# Tuning a nanobody against IMP dehydrogenase

The target was IMP dehydrogenase from the Bacteroidota/Chlorobiota group, possibly just one domain of it.

Target sequence: MTSRRARAGRRWRMSSIGALVKEHPLYTVSGSLTVLETARYMTEKNVGALPVVDANQLVGIFSERDMVTRVIAKGLDPKTLLTRDVMTTRLVVAQMDESLDDCLLKMQQAHCRHMPVVKGEHLVGFVSLRDLLQLDITAKDESLEYLHSYIYTVPPGMAKRYETH

Starting nanobody (numbered sequentially, not by an antibody scheme): QVQLVESGGGLVQAEGSLRLSCLVSGDISDFLAMGWYRQAPGKQREFVARIDSDGNTLYADSVRGRFTISKDNSKKTLYLQMGSLQPEDTAVYYCRLVDTKVYWGQGTQVTVSS

Nothing was measured in a lab: every structure and every outcome here was a computer prediction.

## Round 1: L58→Q and V98→I

The L58→Q, V98→I variant was a drop, predicted to bind far worse than the starting design. The binder's L58, in CDR2, had packed against V59 on a target strand. Its V98, in CDR3, had rested on the target's L76, L81 and D85. The model could not place the variant with confidence, so there were no new contacts to read. Glutamine put a polar amide where two greasy side chains had met, and isoleucine added a carbon to a possibly snug spot. Either could have been responsible.

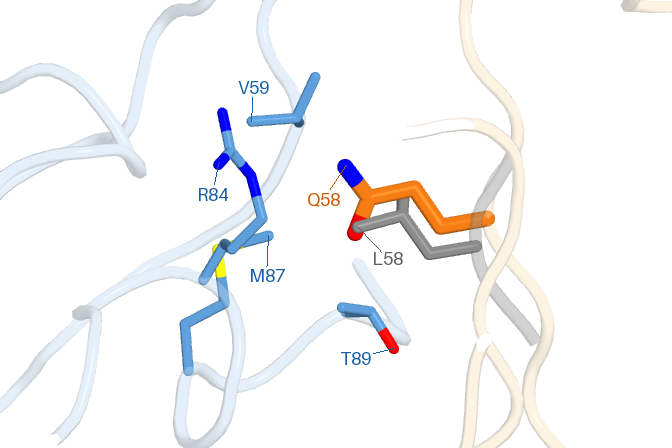
L58→Q near the target's V59, R84, M87 and T89, with the old side chain gray, the new one orange and target residues blue. Throughout, dashed lines are the polar contacts of just the one model drawn; the discussion ignores those that don't recur across predictions.

## Round 2: L32→F and R96→Y

With L32→F and R96→Y, the complex was predicted to form far less readily than the starting one. The binder's L32, in CDR1, had leaned on the target's helical K74. R96, in CDR3, had packed on the target's L82 and formed a salt bridge with D85. No reliable pose emerged for the variant. Arginine can offer both a hydrocarbon stem and a charged tip, whereas tyrosine cannot make a salt bridge. That made the lost charge a reasonable suspect, although the bulkier ring at 32 may also have hurt.

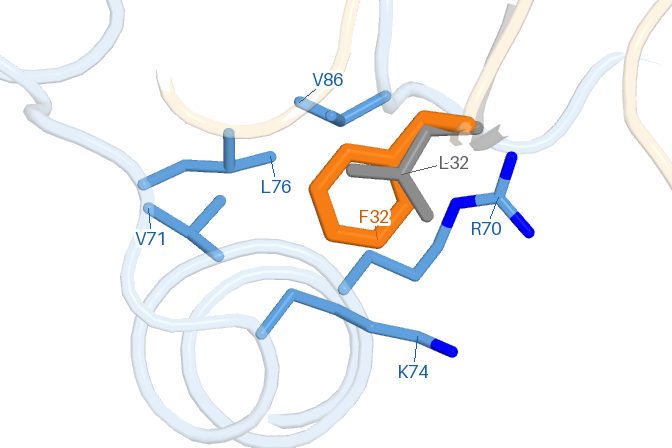
L32→F overlaid on the earlier design's pose, near the target's R70, K74 and L76.

## Round 3: N56→P and V98→I

Given N56→P and V98→I, the model expected greatly diminished binding. The binder's N56, in CDR2, had only grazed the target's T89 and R90, while V98 had sat against L76, L81 and D85. The variant's placement was uncertain. Proline removes a backbone NH and restricts the chain, so it could have reshaped CDR2 even from a lightly engaged position. Isoleucine at 98 had now appeared in two poor variants, which was suggestive, but it had company both times.

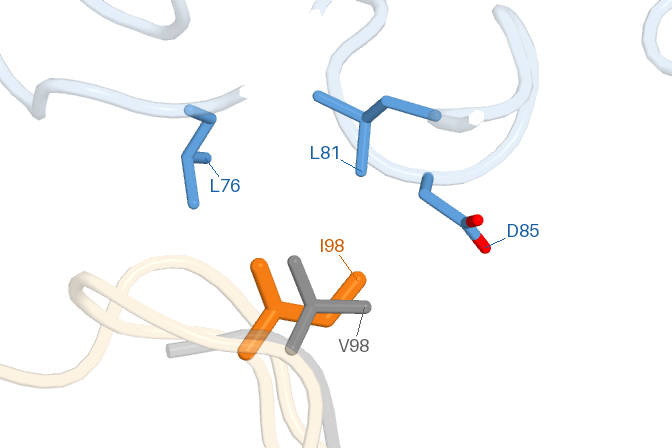
V98→I beside the target's L76, L81 and D85.

## Round 4: T57→I and L58→F

The T57→I, L58→F variant was another drop, with predicted binding far below that of the starting design. The binder's T57 had made no consistent contact with the target, whereas its neighbor L58 had packed on the target's V59. The variant had no dependable pose. Phenylalanine kept position 58 hydrophobic, but a broad, rigid ring may not fit where leucine does. An indirect effect of isoleucine on the shape of CDR2 was also possible.

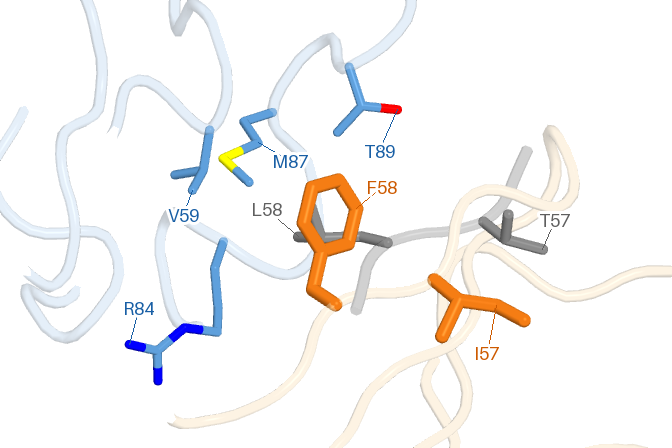
T57→I and L58→F with the target's V59, R84, M87 and T89.

## Round 5: L58→T and V98→H

Once the binder carried L58→T and V98→H, the complex was predicted to form much less readily, and the starting design remained the running best. Both mutations made aliphatic contact residues more polar, and the model settled on no convincing arrangement. Threonine is shorter than leucine and may have failed to reach the target's V59. Histidine might look like a partner for the target's D85, but it also brought a larger, polar ring to where valine had met L76 and L81.

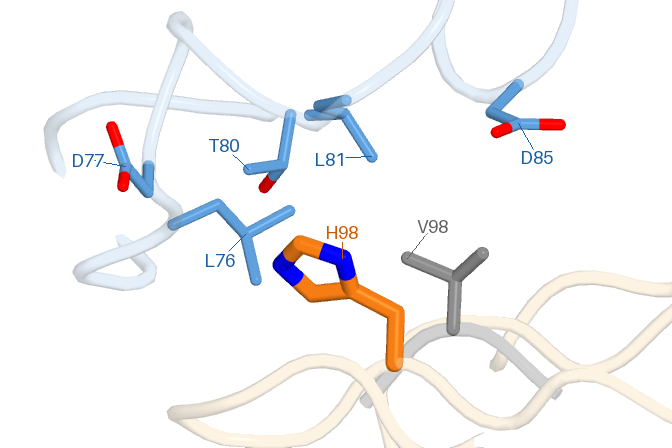
V98→H among the target's L76, T80, L81 and D85.

## Round 6: R50→H and R96→Y

For R50→H with R96→Y, the model expected binding to fall far below the running best. The binder's R50, in CDR2, had only brushed the target's R84, M87 and T89. R96 had held the contact with L82 and the salt bridge to D85. With no trustworthy pose for the variant, the explanation rested on chemistry: histidine is shorter than arginine and mostly neutral, and tyrosine again removed a charged partner from D85. The repeat cast more suspicion on R96→Y without isolating it.

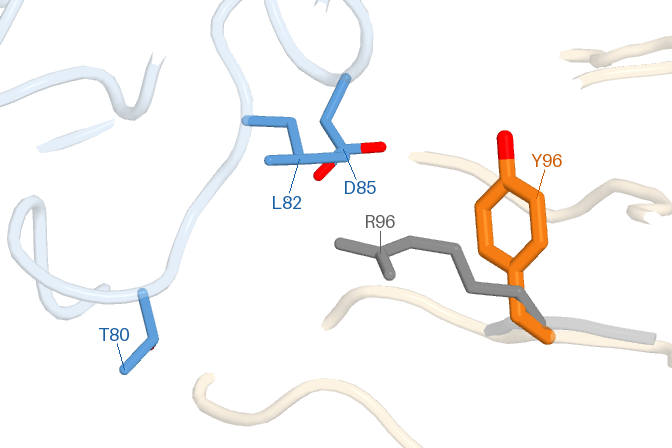
R96→Y overlaid on the earlier design's pose, beside the target's T80, L82 and D85.

## Round 7: L32→V and D99→E

The L32→V, D99→E variant was a keeper, predicted to bind better, and it became the running best. Where the binder's leucine had packed on the target's K74, valine packed on L76, a more purely hydrophobic partner. Position 99, in CDR3, only skimmed L76 both before and after. Elsewhere, the binder's R50 gained a hydrogen bond to the backbone of the target's R84. The smaller side chain at 32 may have let the binder settle differently, but the credit belonged to the pair, and both were carried forward.

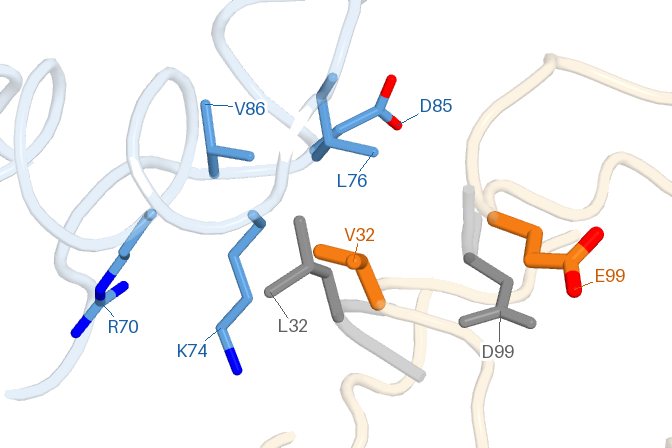
L32→V and D99→E with the target's K74, L76 and D85.

## Round 8: R50→K and R96→G

When the running best took on R50→K and R96→G, its complex was predicted to form far less readily. The binder's R50 had been hydrogen bonding to the target's R84 backbone, and R96 had still engaged L82 and D85. The variant could not be positioned reliably. Lysine retained a charge and a hydrogen bond donor, making it the milder substitution. Glycine removed the entire side chain at 96 and added backbone flexibility, so it seemed the likelier cause.

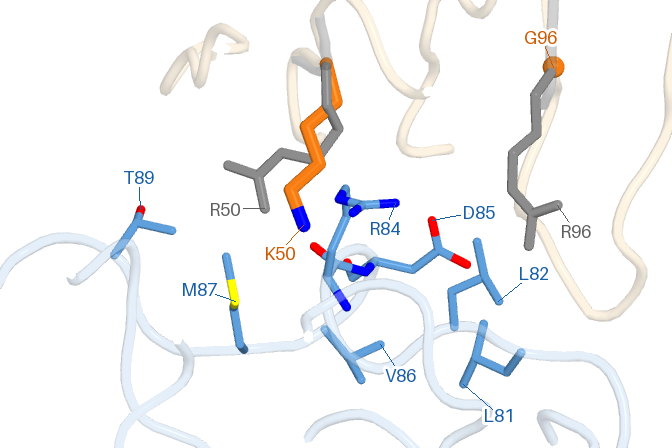
R50→K and R96→G overlaid on the earlier design's pose, near the target's L82, R84 and D85.

## Round 9: R50→K and L58→A

Given R50→K and L58→A, the expected binding was sharply diminished. The contacts at stake were the binder's hydrogen bond from position 50 to the target's R84 backbone and its packing from position 58 onto V59. Again, no pose was credible. Alanine's methyl group probably could not fill the space leucine had occupied. Lysine at 50 was common to this round and the previous one, but each time it came with a drastic truncation, so its own effect was unclear.

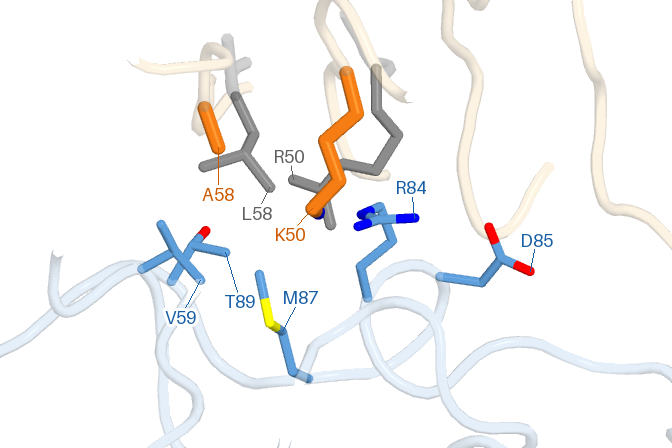
R50→K and L58→A near the target's V59, R84 and T89.

## Round 10: N56→T and L58→F

The N56→T, L58→F variant was dropped, as it was predicted to bind far worse than the running best. In that design, the binder's N56 had packed against and hydrogen bonded to R90 in a target loop, while L58 still lay on V59. The variant's binding mode was unresolved. Threonine's shorter reach may have cost the R90 bond. Polar, smaller and aromatic replacements for L58 had now all featured in poor variants, hinting that leucine's shape mattered along with its greasiness.

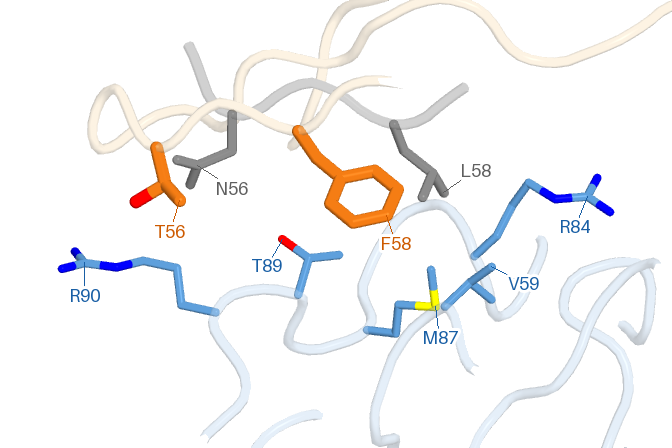
N56→T and L58→F with the target's V59, R84 and R90.

## Round 11: V32→F and A33→V

With V32→F and A33→V in CDR1, the complex was predicted to form less readily, and neither mutation was kept. The binder's V32 had packed on the target's L76, and phenylalanine extended that contact to R70 and K74. Position 33 stayed against the target's D85. The binder's R64 gained a hydrogen bond to the target's Q57, but its R50 lost the bond to the R84 backbone. The added bulk may have nudged the binder out of its preferred seat. Touching more of the target did not make a better design.

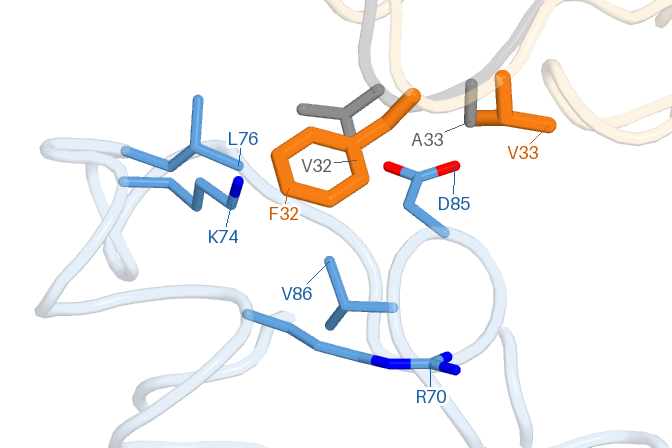
V32→F and A33→V against the target's R70, K74, L76 and D85.

## Round 12: N56→D and V102→I

Given N56→D and V102→I, the model expected improved binding, and this variant took over as the running best. At binder position 56, aspartate kept the packing on the target's R90 and turned the hydrogen bond into a salt bridge. It has nearly the same shape as asparagine, with a charge that complements arginine. In CDR3, V102 had hardly reached the target's T80, whereas the longer isoleucine packed against it. Both changes plausibly helped, though their shares could not be separated.

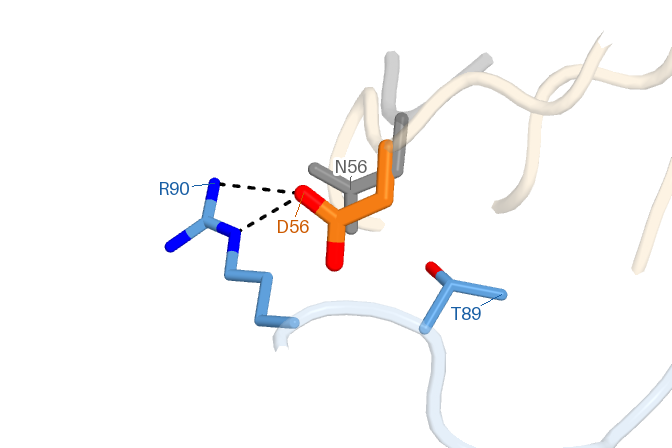
N56→D beside the target's T89 and R90.

## Round 13: V32→F and V98→I

The V32→F, V98→I variant was a drop, with predicted binding far weaker than the new running best. The binder's V32 had been on the target's L76, and V98 was by now packing only on D85. The model found no persuasive pose. Phenylalanine at 32 had still allowed one in round 11, albeit in a different background, while every variant with isoleucine at 98 had lacked one. That suggested little spare room at 98, perhaps made worse by enlarging both residues together.

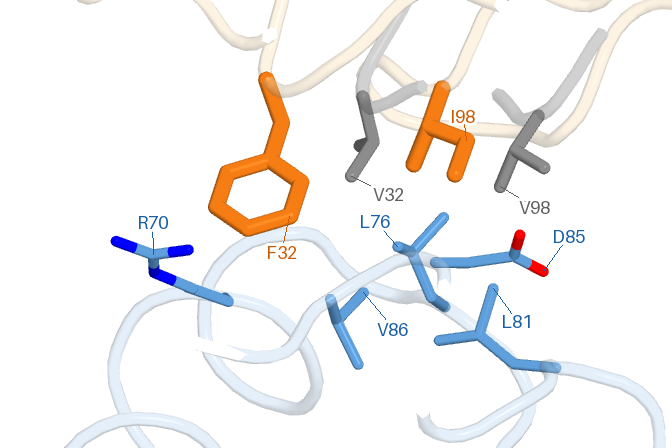
V32→F and V98→I with the target's R70, L76, L81 and D85.

## Round 14: A33→I and I102→S

After A33→I and I102→S, the complex was predicted to form far less readily than with the running best. The binder's A33 had lain against the target's D85, and I102 against T80. The variant's position was again in doubt. Isoleucine at 33 may have crowded an aspartate that also served R96, consistent with the poorer result when valine was tried there. Serine probably gave up the T80 packing, although earlier designs had held a pose with little contact at that spot.

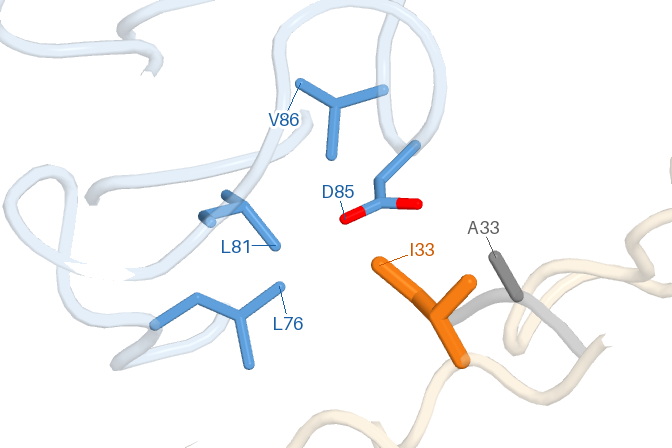
A33→I near the target's L76, L81, D85 and V86.

## Round 15: R50→K and D54→W

For R50→K with D54→W, the model expected stronger binding, and the variant became the running best. The binder's K50 preserved the hydrogen bond to the target's R84 backbone. In CDR2, D54 had made only glancing contact with the target's R70 and R90, whereas tryptophan packed on R70. A broad aromatic ring suits arginine's long stem and flat charged end, which may have offset the loss of the salt bridge between the binder's D52 and R70. Lysine was evidently tolerated here, pointing toward R96→G and L58→A as the trouble in rounds 8 and 9.

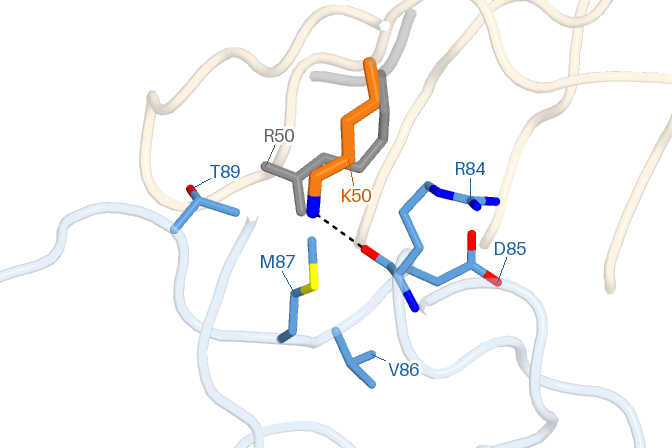
R50→K beside the target's R84, D85, M87 and T89.

## The final design

The overall best came from round 15 and carried L32→V, R50→K, D54→W, N56→D, D99→E and V102→I. It was predicted to bind far better than the starting nanobody, with a confidently modelled interface.

Final sequence: QVQLVESGGGLVQAEGSLRLSCLVSGDISDFVAMGWYRQAPGKQREFVAKIDSWGDTLYADSVRGRFTISKDNSKKTLYLQMGSLQPEDTAVYYCRLVETKIYWGQGTQVTVSS

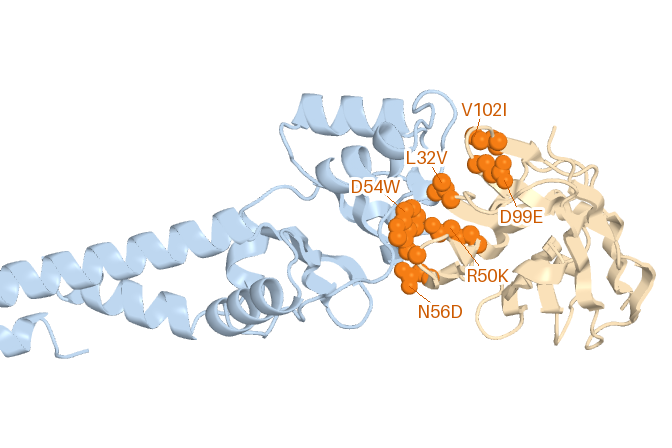
The whole final complex, with the target pale blue, the binder pale orange and side chains that differ from the start as orange spheres.

## What this target wants from a binder

The predictions favored an interface centered on the target's helical R84 and D85. Around D85, that meant keeping the binder's R96 for its salt bridge and its packing on L82, along with compact A33 and V98. The target's R84 took a hydrogen bond from framework Y37, packing from F47 and L58, and a backbone hydrogen bond from lysine or arginine at 50. Leucine at 58 also covered the target's V59.

Around that center, the favored binder residues were valine at 32 against the target's L76, isoleucine at 102 against T80, aspartate at 56 to pair with R90, and tryptophan at 54 to lie on R70. E99 came along without a clear role.

The predictions argued against replacing L58 or R96, adding bulk at 32, 33 or 98, and putting proline or threonine at 56 or serine at 102. Since every mutation was tried in a pair, these position-by-position preferences remained inferences.